Q: The target is a bacterial YdhG-like domain-containing protein, with this sequence: MTELLATLDHPHKAGIERLRALILGLDRRITEAIKWNAPSFRLDDHFATFRLYPPKNIQLILHTGATAKSNTRAFAIDDPEGLLAWPASDRCVLTLASAEELASHEAAVLGIVRQWIAQL

The starting nanobody, numbered sequentially along its chain, is: QVQLQESGGGLVQAGGSLRLSCVASGRTESIDLNVWFRQAPGKERKFVAAIEEKETYYAESVKGRFTISRDNAKNTVHLQMNSLKPEDTAVYYCHSLDVDFYDGYWGKGTQVTVSS

The predicted pose of the binder on its target:
Amino acid sequence: MTELLATLDHPHKAGIERLRALILGLDRRITEAIKWNAPSFRLDDHFATFRLYPPKNIQLILHTGATAKSNTRAFAIDDPEGLLAWPASDRCVLTLASAEELASHEAAVLGIVRQWIAQL
Amino acid sequence: QVQLQESGGGLVQAGGSLRLSCVASGRTESIDLNVWFRQAPGKERKFVAAIEEKETYYAESVKGRFTISRDNAKNTVHLQMNSLKPEDTAVYYCHSLDVDFYDGYWGKGTQVTVSS
Repeated sequence: MTELLATLDHPHKAGIERLRALILGLDRRITEAIKWNAPSFRLDDHFATFRLYPPKNIQLILHTGATAKSNTRAFAIDDPEGLLAWPASDRCVLTLASAEELASHEAAVLGIVRQWIAQL
Repeated sequence: QVQLQESGGGLVQAGGSLRLSCVASGRTESIDLNVWFRQAPGKERKFVAAIEEKETYYAESVKGRFTISRDNAKNTVHLQMNSLKPEDTAVYYCHSLDVDFYDGYWGKGTQVTVSS
């Protein structure tokens, strides 16, 4: 993990590192691993994975695991700032344009991730 | 299902050029992002270049030397590599995915070796 981040050539690297730190701080049980050549976070299974490419912004995919689940759950996430896009009922993409935007929306971002974790 | 096949690797002297190709076959209509990665021995796989529709992106280490392009008629993505350096030596991988999916498709890789 640290070597991947240390060698990462991404214009929003600082924002990615900050968001990683914020997520790890939410719960001591959260562990991290590399998935799809990107930082990914686990409780029982993977629930959040960075999408690093194309390297134009900061994107975090919230999902239900590395393997397909047979039961599609409806997630109910309060997103008053409109940070999420929903390609599926159990998968969303959190997008931030920059580290500056992350800093401006830190509480909202953490609130989204907490709600996601609570509904896993 | 999508299958990716890289070609065009080989041995070249420093300062030389190579052109890599990645041909996609199968159900390619949902692919909107194509990426080249490279992996030197004992290192993590590193981003080289990406193309999404009309937008291109490059790692700082290759800007001005490498050019990514797409031939939609042939479902082929190219990486033109000019002014090659020994540090460009790696296995180069083609990668394709839909932006909203966390699963993607990888080629088997093609070796590029740049001698000094």

A: All structures and binding effects here are computational predictions, not experimental measurements.

Q: What's the binding verdict on A to G at position 59, D to S at 100 and Y to R at 102?

A: Indifferent: no real change is predicted, so the starting design remains the running best. In CDR3, Y102 lies against target W36 and R91, while R102 forms a salt bridge with target D90 but approaches the like-charged R91. Gains and losses may cancel. Positions 59 and 100 only graze the target either way.

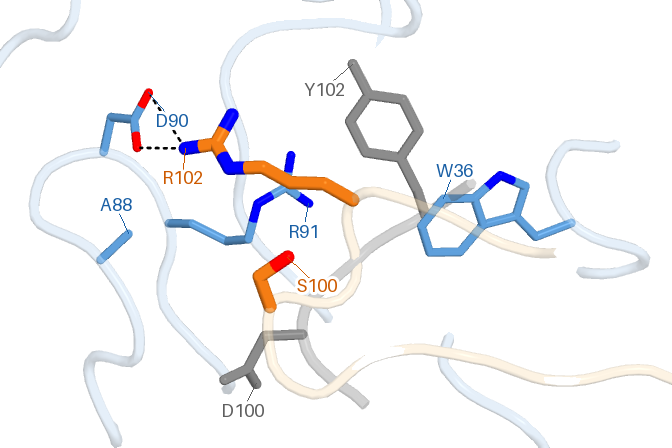
Y to R at 102 and D to S at 100 near target W36, D90 and R91, with the old binder overlaid on the new pose (old side chains gray, new orange, target blue). Dashes in these pictures mark polar contacts in a single prediction; the text goes by what most predictions agree on, which may be fewer bonds.

Q: Is V to F at position 35, with D to T at 98, harmful or helpful?

A: Harmful, the prediction suggests. V35 in CDR1 skims target Y53, D98 in CDR3 has no lasting contact, and the variant cannot be placed reliably. The large ring may crowd Y53, but neither mutation is isolated.

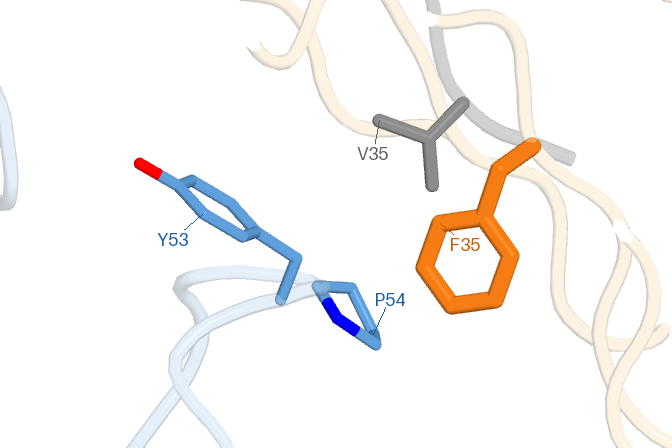
V to F at 35 beside target Y53 and P54.

Q: What does D to W at position 100, with Y to W at 102, do to the strength of the complex?

A: Nothing notable is predicted. W100 rests on target P87 and makes a backbone hydrogen bond to R91. W102 keeps target W36 and trades R91 for T49, I61 and H63. Both large rings fit, yet the broader contact brings no evident benefit.

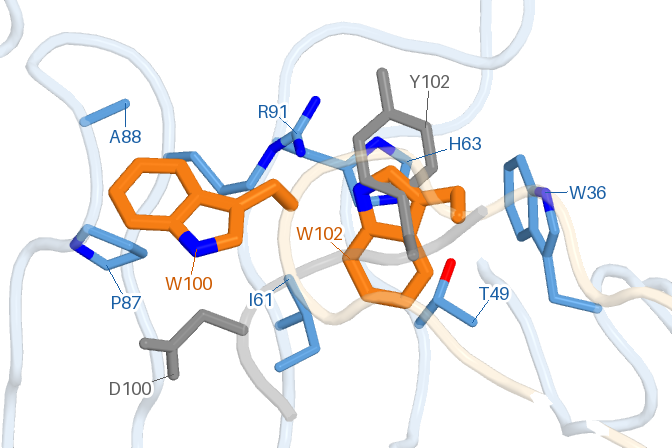
D to W at 100 and Y to W at 102 among target W36, I61, H63, P87 and R91.

Q: Does Y to M at position 57 hurt binding?

A: Yes, predicted binding suffers badly. Y57 in CDR2 covers target P54, P55 and K56, and with methionine no dependable pose emerges. Aromatic faces stack well against prolines, which a flexible chain probably cannot imitate.

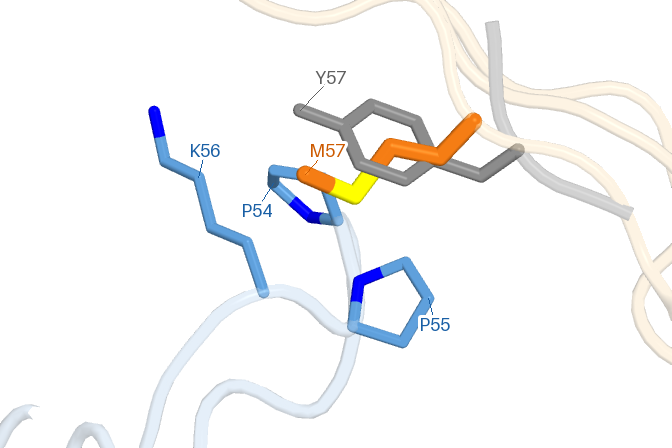
Y to M at 57 beside target P54, P55 and K56.

Q: What's the verdict on E to Q at position 52?

A: Favorable: stronger predicted binding, making this the running best. The CDR2 residue stays against target P54 but gives up its salt bridge with K56. Meanwhile, target R51 gains a salt bridge from binder D32 and a backbone hydrogen bond from D98, and binder Y102 reaches target T49. Removing the charge may let the loops settle better.

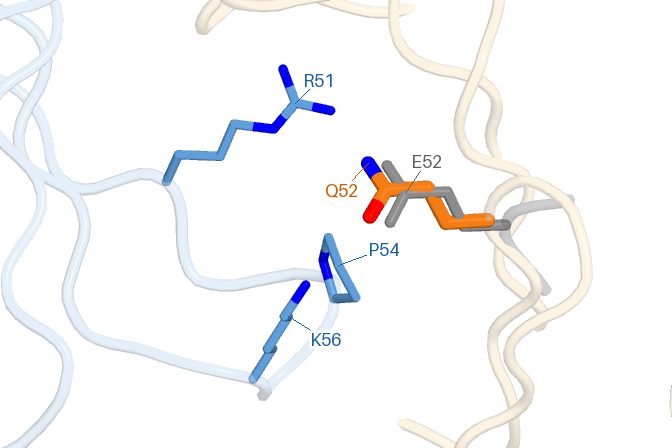
E to Q at 52 with target R51, P54 and K56.

Q: Is it harmful or helpful to combine Y to N at position 57, D to Y at 100 and D to Y at 103?

A: Very harmful in the prediction. Beforehand, Y57 covers the target's prolines, D100 meets target P87, R91 and V93, and D103 meets W36. Afterward the pose is uncertain. Losing the ring at 57 again is a plausible cause, though the other mutations may contribute.

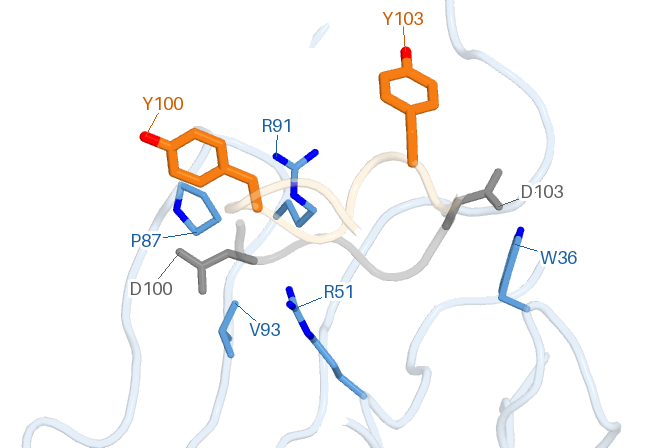
D to Y at 100 and 103, overlaid on the earlier pose, near target W36, P87, R91 and V93.

Q: What does L to F at position 33 do to the complex?

A: It is predicted to weaken it greatly. L33 in CDR1 nestles against target Y53 and P54, whereas F33 yields no trustworthy arrangement. Both are hydrophobic, so the rigid ring's size or shape is the likely problem.

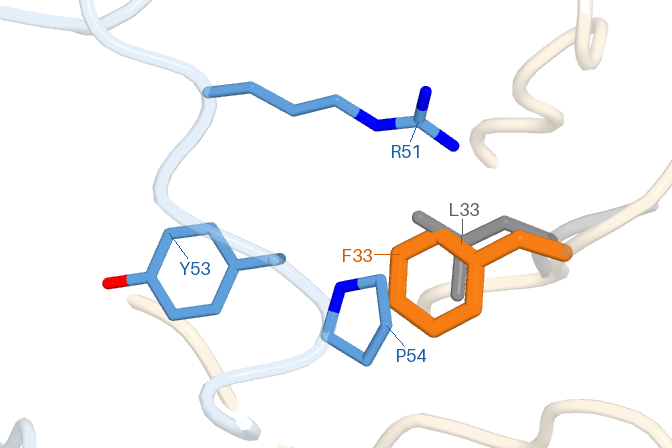
L to F at 33 near target R51, Y53 and P54.

Q: Does V to K at position 99, with F to A at 101, hurt binding?

A: No, it is predicted to help, and both mutations join the running best. Position 99 only brushes target R51 either way. A101 keeps the backbone hydrogen bond to R51 but loses the ring's contact with target R91, and binder D100 loses its bond to R91. These contacts don't explain the gain.

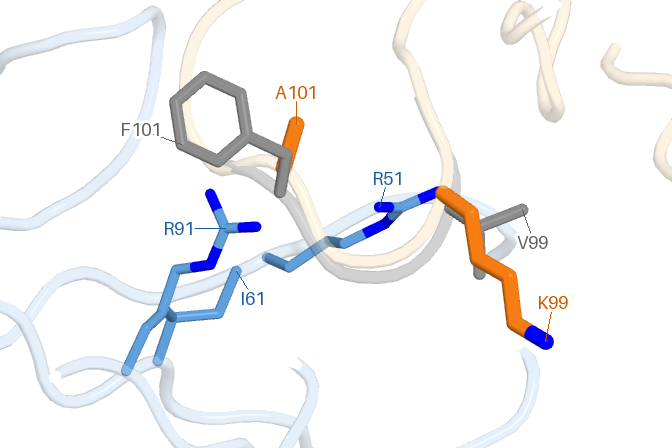
V to K at 99 and F to A at 101 near target R51, I61 and R91.

Q: What's the verdict on L to M at position 97?

A: Favorable: computed binding is stronger, and M97 is carried forward. Both versions of this CDR3 residue lean on target R51, and binder D100 regains its backbone hydrogen bond to target R91. Unbranched methionine may adapt better to the long arginine side chain.

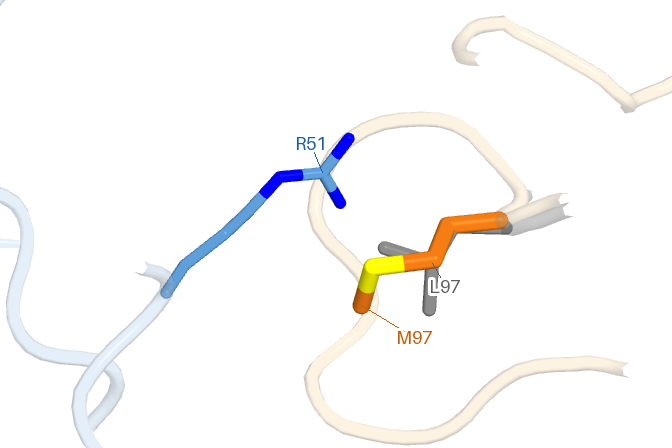
L to M at 97 beside target R51.

Q: Is Y to L at position 102 harmful or helpful?

A: Neither, as modelled, so Y102 stays. Leucine still contacts target W36, T49, I61, H63 and R91, though the hydrogen bond to G65's backbone goes. Binder D32 and M97 also let go of target R51. Hydrophobic bulk seems to matter more here than the hydroxyl.

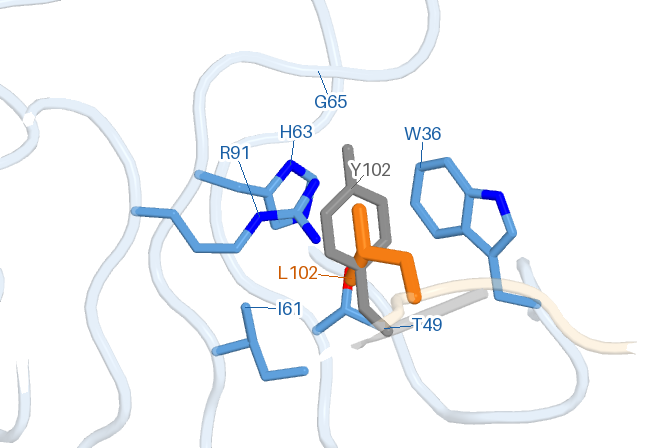
Y to L at 102 among target W36, T49, I61, H63, G65 and R91.

Q: What does L to P at position 33 do to the complex?

A: It weakens it sharply in the prediction. Proline keeps target P54 but loses Y53, and the bonds from binder D32 and D98 to target R51 disappear. Its constrained backbone may distort CDR1 while leaving Y53 less covered.

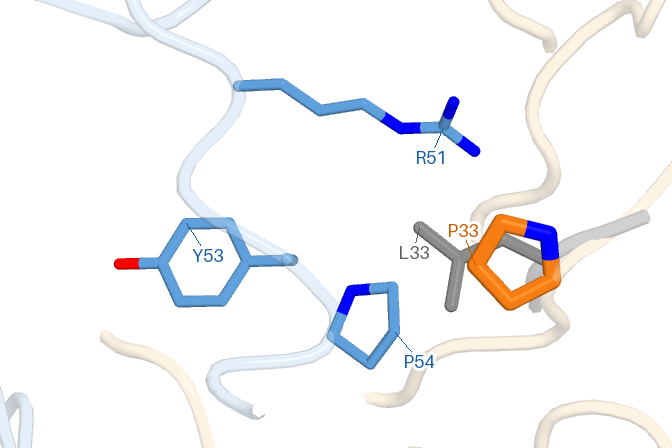
L to P at 33 near target R51, Y53 and P54.

Q: Does D to L at position 32, with L to F at 33, hurt binding?

A: Yes, predicted binding drops steeply, with no reliable pose. Leucine cannot replace D32's salt bridge to target R51, but F33 alone is already damaging, so the acid's importance remains unclear.

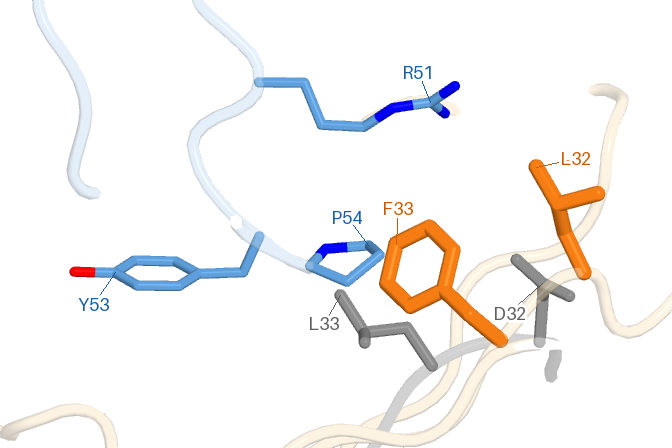
D to L at 32 and L to F at 33 near target R51, Y53 and P54.

Q: What's the verdict on D to K at position 100 with A to D at 101?

A: Unfavorable: much weaker predicted binding. D101 gains a salt bridge with target R91 but loses the backbone hydrogen bond to R51. K100 leaves target P87 and V93, and binder Y102 loses target T49 and G65. The new charge pair seems a poor trade for a well-seated CDR3.

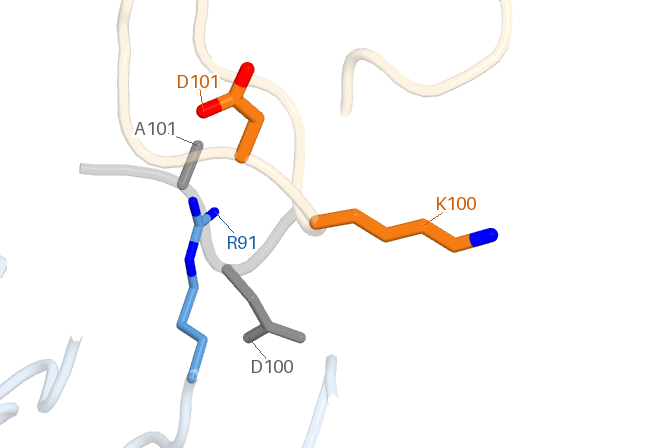
D to K at 100 and A to D at 101 near target R91, with the old binder overlaid on the new pose.

Q: Is it harmful or helpful to combine D to I at position 32, L to N at 33 and Y to N at 102?

A: Very harmful, by the computation. I32 forfeits the salt bridge with target R51. N33 hydrogen-bonds to target Y53's backbone instead of pressing against Y53 and P54. N102 bonds to target H63 and R91 but leaves T49 and I61. Polar contacts may be poor replacements for hydrophobic ones here, though blame cannot be apportioned.

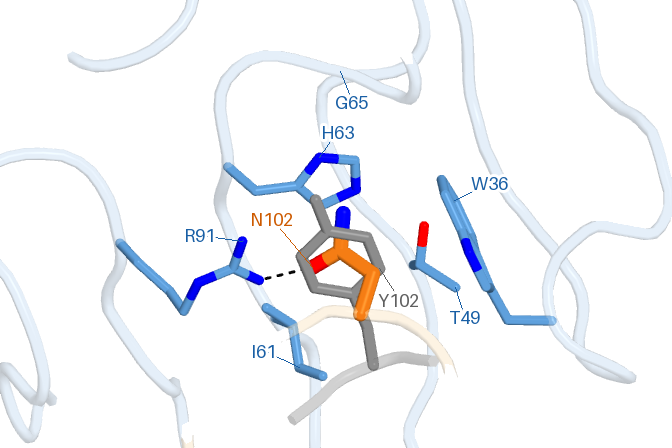
Y to N at 102 among target W36, T49, I61, H63 and R91.

Q: What does D to Y at position 103 do to the complex?

A: Nothing notable is expected, and D103 stays. Either residue rests against target W36, though binder D100's bond to target R91 lapses. This tolerance suggests Y103 is not the main trouble in the earlier design containing N57.

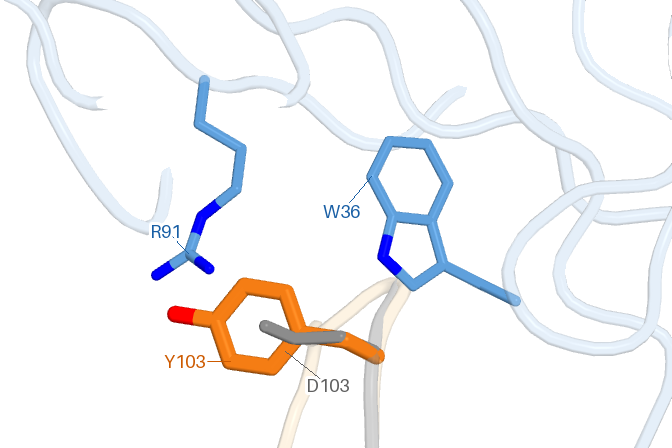
D to Y at 103 near target W36 and R91.

Q: Does L to V at position 33, with Y to I at 102 and D to T at 103, hurt binding?

A: No, predicted binding is essentially unchanged, and the running best stands. V33 holds target Y53 and P54, and binder V35 now closes on Y53. I102 keeps target W36, I61 and H63 while losing T49, G65 and R91, and T103 keeps W36. Branched aliphatic residues appear acceptable at 33 and 102.

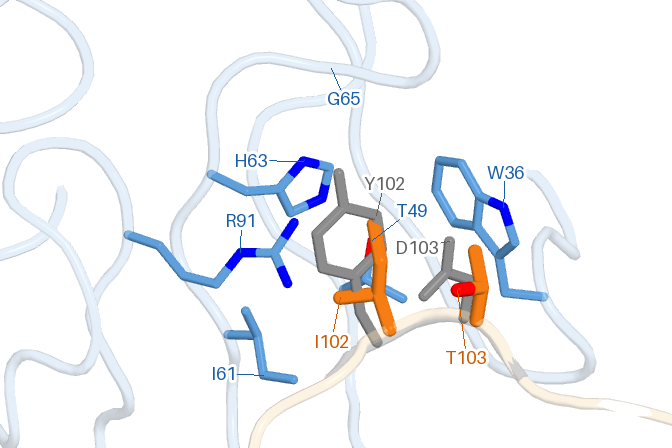
Y to I at 102 and D to T at 103 near target W36, I61 and H63.

Q: What's the verdict on D to S at position 98?

A: Indifferent: no real change in computed binding, so it is not adopted. The hydrogen bond to target R51 persists, and since it involves the backbone, the acidic side chain is probably dispensable.

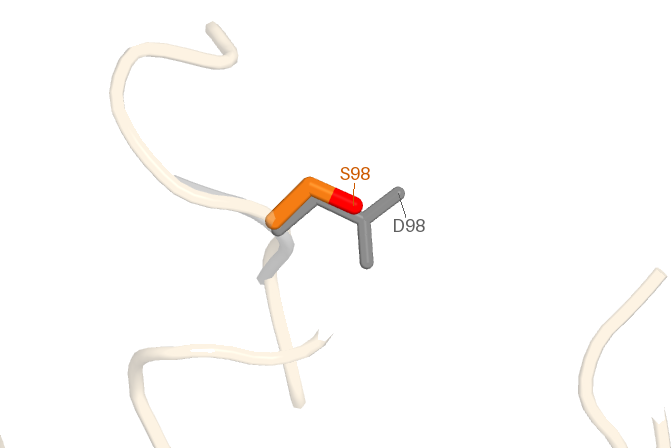
D to S at 98, with no target residue close enough to draw.

Q: Is it harmful or helpful to combine Q to Y at position 52, A to S at 101 and Y to V at 102?

A: Very harmful, according to the prediction. Y52 still meets target P54, but S101 loses the backbone hydrogen bond to R51, and V102 loses G65 and R91. Binder M97 also leaves target R51. A looser hold on that arginine may be responsible, though no mutation is isolated.

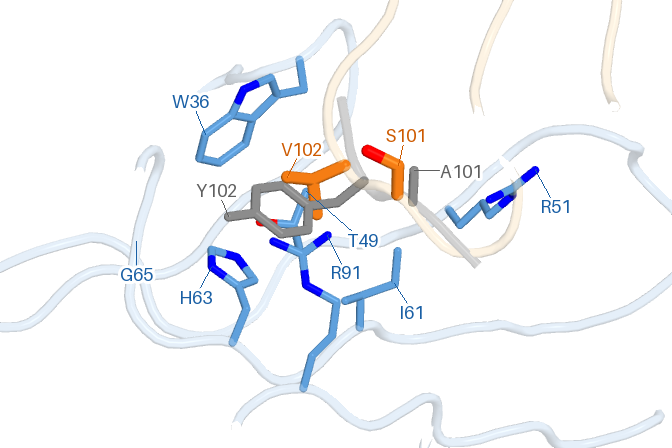
A to S at 101 and Y to V at 102 near target W36, R51, I61 and R91.

Q: What does L to V at position 33, with Y to W at 57 and D to R at 98, do to the complex?

A: It is predicted to strengthen it, giving a new running best. V33 keeps target Y53 and P54, and binder V35 again closes on Y53. W57 covers target P54, P55 and K56, while R98 preserves the backbone bond to R51. Binder Y102 loses target R91. The broader ring may suit the prolines, but the credit belongs to the combination.

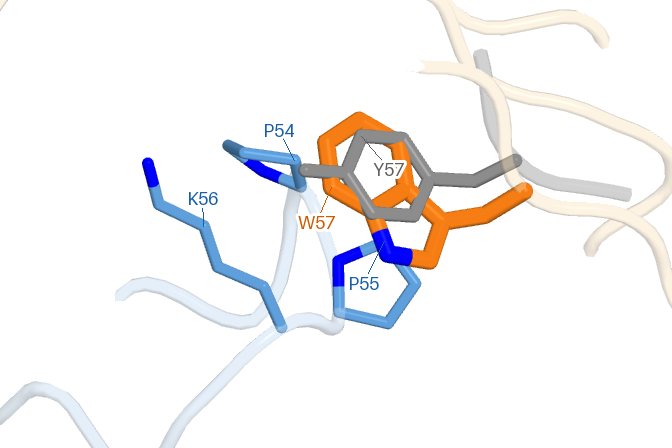
Y to W at 57 beside target P54, P55 and K56.

Q: Which design is best overall?

A: That last one, with a confidently modelled interface and far stronger predicted binding than the start. It carries V33, Q52, W57, M97, R98, K99 and A101: QVQLQESGGGLVQAGGSLRLSCVASGRTESIDVNVWFRQAPGKERKFVAAIQEKETWYAESVKGRFTISRDNAKNTVHLQMNSLKPEDTAVYYCHSMRKDAYDGYWGKGTQVTVSS

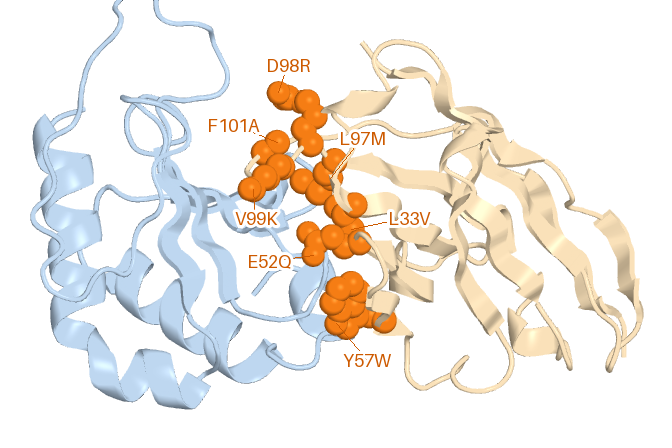
The final complex, target pale blue and binder pale orange, with side chains that differ from the start as orange spheres.

Q: What does this target want from a binder?

A: Around the target's Y53–K56 loop, the predictions favor an aromatic residue at binder position 57, leucine or valine at 33, and glutamine over glutamate at 52. Binder V35 and framework F37 and F47 complete the hydrophobic surround of Y53.

At target R51, the favored arrangement has binder D32's salt bridge, M97 alongside, and backbone hydrogen bonds from 98 and 101. Position 98 accepts varied side chains, while alanine at 101 is retained together with K99. The target's W36, I61 and H63 patch suits a sizeable hydrophobic or aromatic residue at 102, and 103 is permissive.

The predictions argue against removing the ring at 57, putting phenylalanine or proline at 33, and combinations that pull CDR3 away from R51. An added salt bridge or a larger contact area does not by itself promise stronger predicted binding.